Researcher: The target is an HTH arsR-type domain-containing protein from Micrococcales: MDTVRIVDLTAIFAALANPKRRRILASLREPERHYQPNPGIDMREMGVCVSQVSAHLGVSAATASQFLAQLRDVGLLTSQRIGKFTYYQRNDQQVQAVADAVQSSI

The starting minibinder is: NSSSSSKTIIEVIEELLILIERMKKYFKEAIQFLIDEGMSPEEAEREAKEVYEEQQKDLKSHFKGQIKIAAQ

Modeller: Every structure and every effect on binding here comes from a computational prediction, not a measurement.

Researcher: The first round is V51→A, in the binder's second helix. The valine rests against target A62, T63 and Q66. What happens?

Modeller: The mutation is predicted to be advantageous, and the variant becomes the baseline. Alanine still meets target A62 and T63, while binder Y52 gains a backbone hydrogen bond with target Q66, and binder D58 bonds to target N18. A smaller side chain may let the helix settle closer.

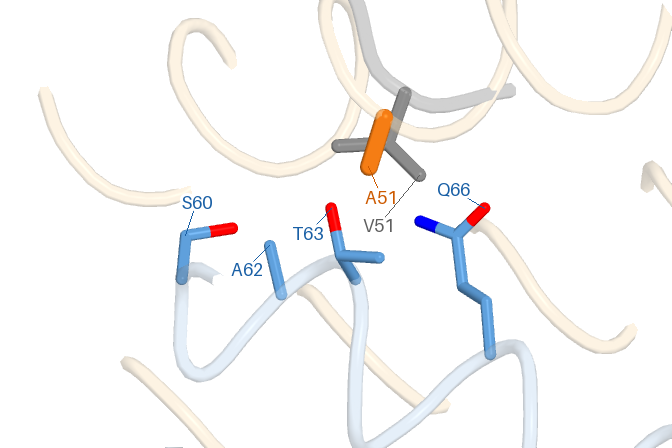
V51→A near target S60, A62, T63 and Q66, with the old side chain gray, the new one orange and target residues blue. In every panel, a dashed line is a polar contact in that particular model; the text counts only contacts that most of the models share.

Researcher: Next come Y26→D, E37→F and Y52→L. Y26 lies across target Q66, A69, Q70 and D73, hydrogen bonding to D73. E37 grazes target F85, and Y52 has that backbone bond.

Modeller: Together they are predicted to be severely damaging, so the baseline stays. The model cannot place this binder with confidence. Replacing a broad ring with a negative charge near target D73 is a plausible cause, but the three mutations cannot be separated.

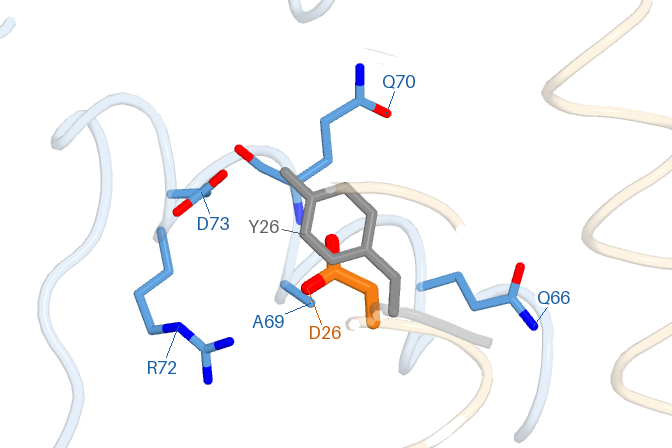
Y26→D laid onto the earlier design's pose, beside target Q66, A69, Q70, R72 and D73.

Researcher: What about M23→H, in the first helix, where methionine only brushes target Q70?

Modeller: This variant outperforms the baseline in silico and replaces it. Histidine hydrogen bonds to target Q70, although the new bonds from binder Y52 and D58 disappear. A polar ring probably suits the glutamine's amide better than methionine does.

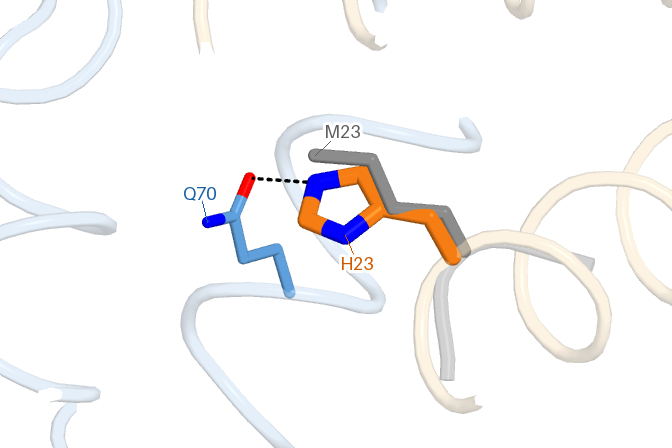
M23→H beside target Q70.

Researcher: Now E37→Y, Y52→F and L59→Y. The old residues lightly touch target F85, Q66 and A14, respectively.

Modeller: By the model, this design is far less likely to bind, and it is dropped. No reliable pose emerges, so contacts cannot explain the result. The added rings might crowd the interface.

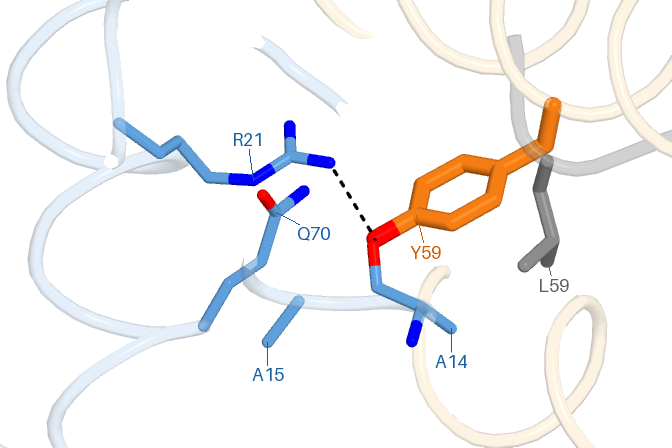
L59→Y near target A14, A15, R21 and Q70.

Researcher: How do F27→A and H62→F fare? F27 skims target Q66, and H62 sits against target F13, A14 and A17.

Modeller: The pair is predicted to be advantageous and is kept. Binder F62 covers the same nonpolar patch, which plausibly prefers phenylalanine to the more polar histidine. Binder A27 stays marginal, H23 now packs against target Q70, and binder Y52 recovers its backbone bond. Either mutation could be responsible.

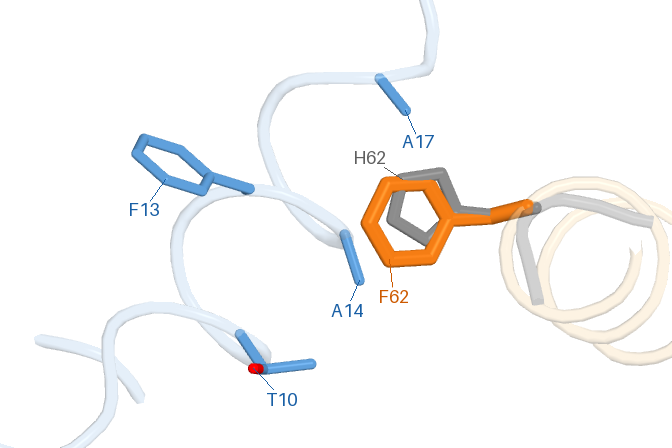
H62→F with target T10, F13, A14 and A17.

Researcher: E15→K reverses the charge of a residue that leans on target T10. What follows?

Modeller: It underperforms in silico, so glutamate stays. Lysine keeps that contact and forms a salt bridge with target D8, and binder Q55 bonds to target Q70. But the bridges from binder K25 to target D73 and binder D58 to target R21 vanish, as does binder Y26's packing against target Q66. Those losses may outweigh the new charge pair.

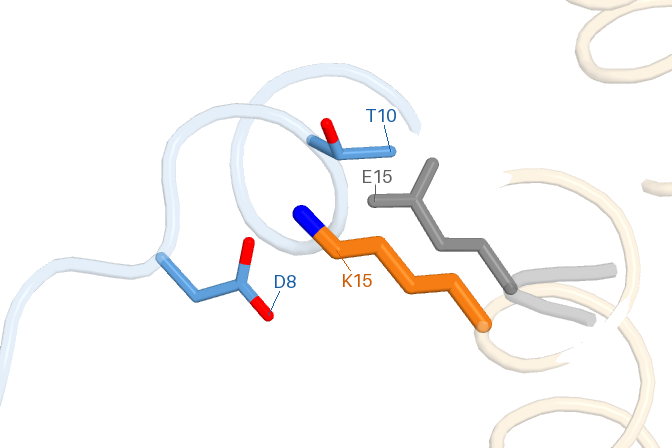
E15→K beside target D8 and T10.

Researcher: And E15→Q with E29→T and E47→A? E15 touches target T10, E29 makes a salt bridge with target R72, and E47 hardly reaches target A62.

Modeller: The combination is predicted to be damaging and is set aside. Positions 15 and 47 keep their contacts, but binder T29 only grazes target S65, and the bridges to target R72 and R21 are gone. Removing three negative charges may suit these arginines poorly, though no single mutation is isolated.

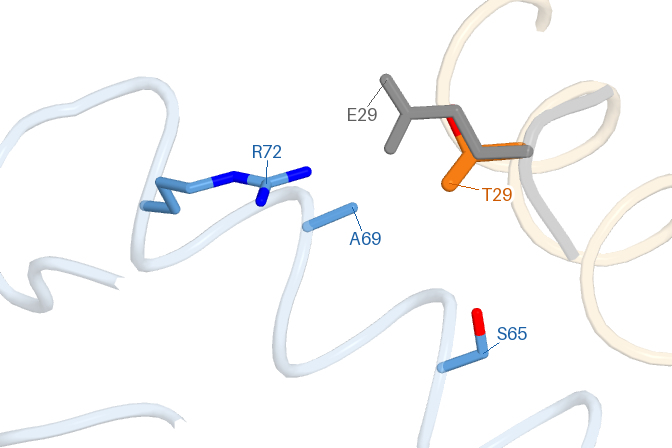
E29→T near target S65, A69 and R72.

Researcher: This round pairs A30→S with D58→E. A30 lies against target Q66, and D58 has the salt bridge with target R21.

Modeller: The model makes this design more likely to bind, and both mutations carry forward. Serine adds a hydrogen bond to target Q66. Glutamate keeps the bridge while also packing against and bonding to target N18, probably thanks to its longer reach. Together these gains seem to offset the loss of binder K25's bridge to target D73.

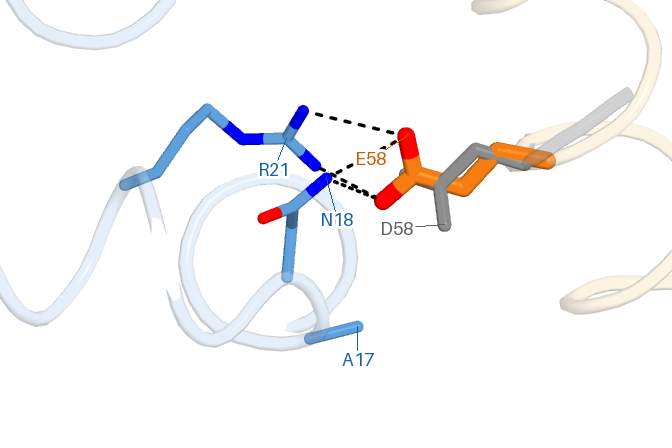
D58→E with target A17, N18 and R21.

Researcher: Q55→N shortens a side chain that rests on target F67. How does it do?

Modeller: It underperforms badly in silico, and the baseline holds. Asparagine hydrogen bonds to target Q66 and leaves F67. In this baseline, at least, glutamine's extra reach appears to matter.

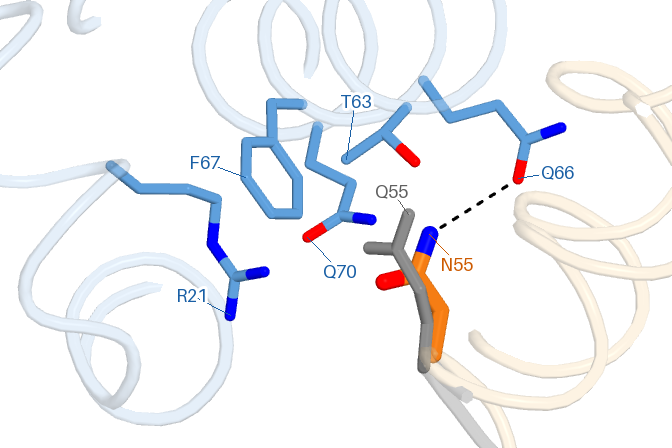
Q55→N among target R21, T63, Q66, F67 and Q70.

Researcher: What of A27→S and A51→S? A27 just brushes target Q66, while A51 nestles against target A62 and T63.

Modeller: They are predicted to be very damaging, so both alanines remain. Binder S27 is still marginal, and binder S51 keeps its packing and even bonds to target T63, but binder F62 loses target A17. The contacts hardly explain so large a drop. Serine's lower helix propensity might contribute.

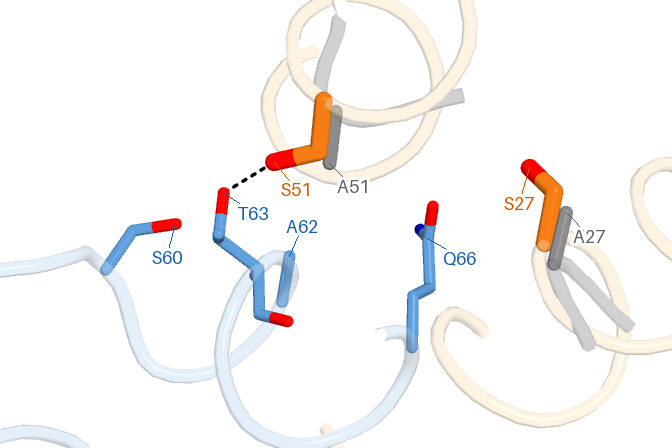
A51→S and A27→S near target S60, A62, T63 and Q66.

Researcher: Then E58→D and F62→A. E58 engages target N18 and R21, and F62 covers target F13, A14 and A17.

Modeller: Binding is less likely, by the model, and neither is kept. The aspartate scarcely reaches its partners, and the alanine only skims target A17, although binder K25 regains its bridge. Both side chains look too short, but their shares of the loss are unknown.

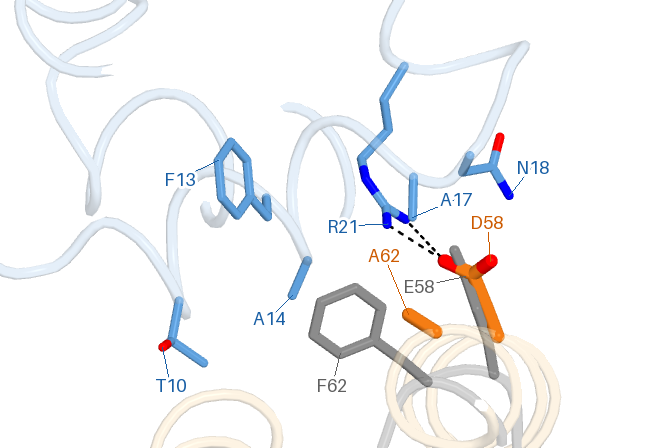
E58→D and F62→A with target T10, F13, A14, A17, N18 and R21.

Researcher: E15→K comes up on the current baseline, where glutamate still meets target T10. What is the prediction here?

Modeller: It is again predicted to be damaging and is discarded. Lysine retains target T10 and bridges to D8, but this time binder F62 slips off target A17. The new bridge twice comes with losses elsewhere, which suggests that it shifts the binder unfavorably.

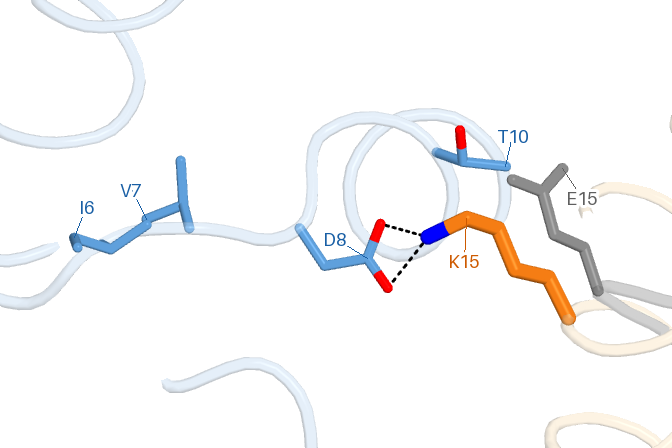
E15→K near target I6, V7, D8 and T10.

Researcher: Consider Y26→F, Y52→F and Q55→Y. Y26 spans target Q66, A69, Q70 and D73 and bonds to D73. Y52 has its backbone bond with target Q66, and Q55 touches target F67.

Modeller: This variant underperforms by a wide margin in silico, leaving the baseline unchanged. Binder F26 keeps only target A69 and D73, with no hydroxyl for the bond. Binder F52 retains the backbone bond, and Y55 meets target Q70 instead of F67. Binder R22 and H23 gain contacts with target D73, but binder E15, L19 and E29 lose target T10, A11 and R72. The mutations may jointly displace the first helix.

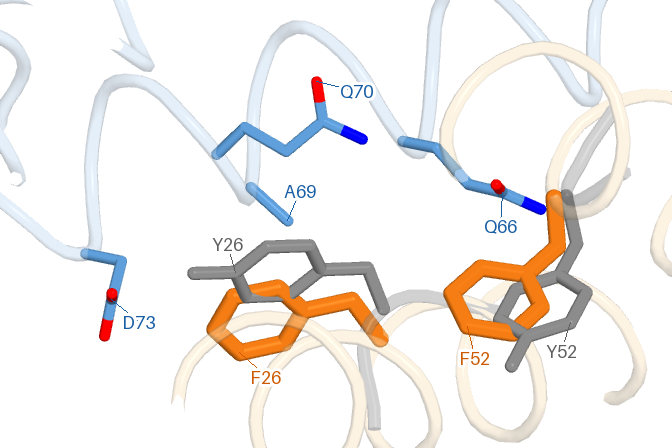
Y26→F and Y52→F beside target Q66, A69, Q70 and D73.

Researcher: R22→K keeps the positive charge. The arginine forms salt bridges with target D8 and D73. What does the model say?

Modeller: The design is less likely to bind, by the model, so arginine stays. Lysine packs against and bridges to target D73 but misses D8, and binder H23 loses its packing against target Q70. Arginine's broad, branched tip is probably better at spanning both acids.

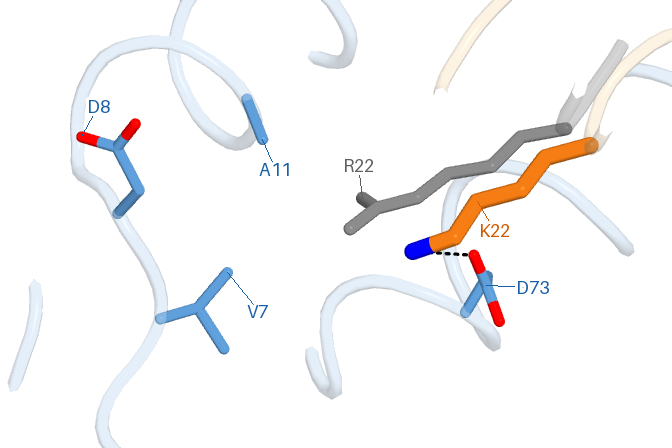
R22→K with target V7, D8, A11 and D73.

Researcher: Next are L34→I and Y52→I. L34 contacts target A62, and Y52 makes the backbone bond with target Q66.

Modeller: The pair is predicted to be strongly damaging and is not retained. Yet binder I34 touches target A61 and A62, and binder I52 keeps the bond and adds packing against target Q66, so the contacts offer no explanation. Isoleucine branches close to the backbone, which may fit these helices poorly.

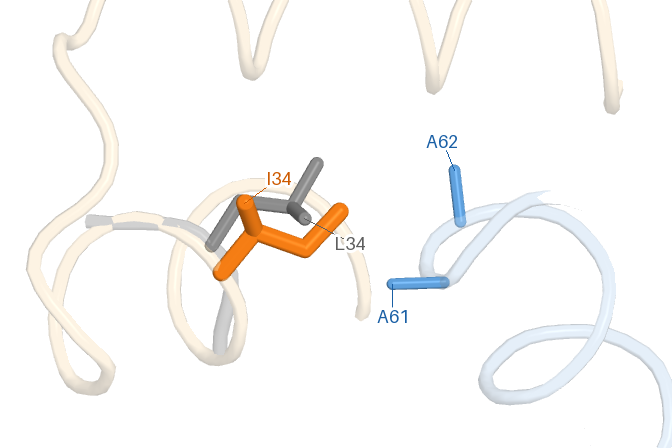
L34→I beside target A61 and A62.

Researcher: How about F33→T, A48→S and Q56→V? F33 lies on target V50, A48 has a backbone hydrogen bond with target Q66, and Q56 has no consistent partner on the target.

Modeller: The trio outperforms in silico and becomes the baseline. Serine adds a side-chain bond to target Q66, threonine only grazes target V50 and S65, and valine still lacks a steady partner. Binder D36 now bridges to target R81, and binder E37 bonds to the backbone of target V50. Binder S30 switches its bond from target Q66 to S65, while binder E15 and Y26 lose their packing against target T10 and Q66, respectively. Removing the bulky ring may let the end of the first helix approach, but the credit belongs to the set.

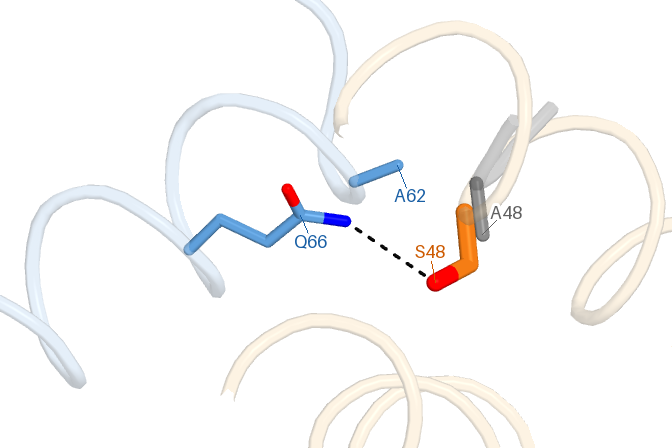
A48→S near target A62 and Q66.

Researcher: Now M39→K with Q55→N. M39, in a loop, lightly touches target A61. Q55 rests on target F67 and hydrogen bonds to target R21.

Modeller: These are predicted to be tolerated, with about the same result as the baseline, which stays. Lysine remains peripheral, and asparagine again bonds to target Q66. Binder Y26 and T33 gain packing against target Q66 and V50. The earlier cost of Q55→N thus seems to depend on context: the newer contacts, or the lysine, may compensate.

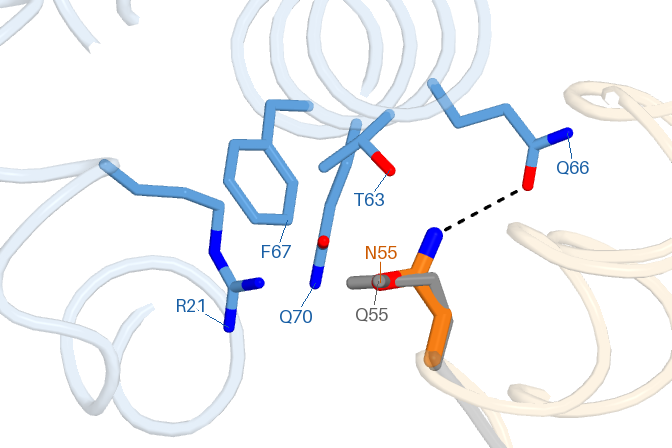
Q55→N with target R21, T63, Q66, F67 and Q70.

Researcher: Which design is best overall?

Modeller: The one carrying M23→H, F27→A, A30→S, F33→T, A48→S, V51→A, Q56→V, D58→E and H62→F. By the model, it is far more likely to bind than the starting design, and its interface is confidently predicted. Its sequence is: NSSSSSKTIIEVIEELLILIERHKKYAKESIQTLIDEGMSPEEAERESKEAYEEQVKELKSFFKGQIKIAAQ

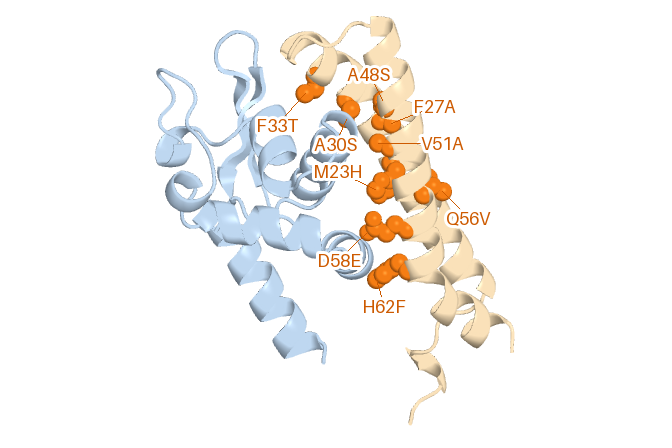
The final complex, with the target pale blue, the binder pale orange and side chains that differ from the start as orange spheres.

Researcher: So what does this target want from a binder?

Modeller: Along the target helix from A61 to D73, the predictions favor small residues and well-placed polar groups. Binder A51 against target A62 and binder H23 against target Q70 each have support from a single mutation. Binder S30 and S48, which bond to target S65 and Q66, arrive only in combinations. Binder Y26 and L34 supply larger packing surfaces.

The target's nonpolar patch at F13, A14 and A17 takes an aromatic ring, binder F62, with binder L19 and F63 nearby on target A11 and T10. Complementary charges surround these contacts: binder R22 meets target D8, and binder E29, D36 and E58 meet target R72, R81 and R21. Binder E37 bonds to target V50 and S51, and binder Q55 reaches target R21 and F67.

The predictions disfavor lysine at binder positions 15 and 22, and asparagine at 55 is risky. Every combination that replaces binder Y26 or Y52 fares far worse, though neither is tested alone, and so does the serine pair at 27 and 51. An added hydrogen bond or salt bridge is not enough by itself: the predictions favor side chains whose size and reach suit the rest of the interface.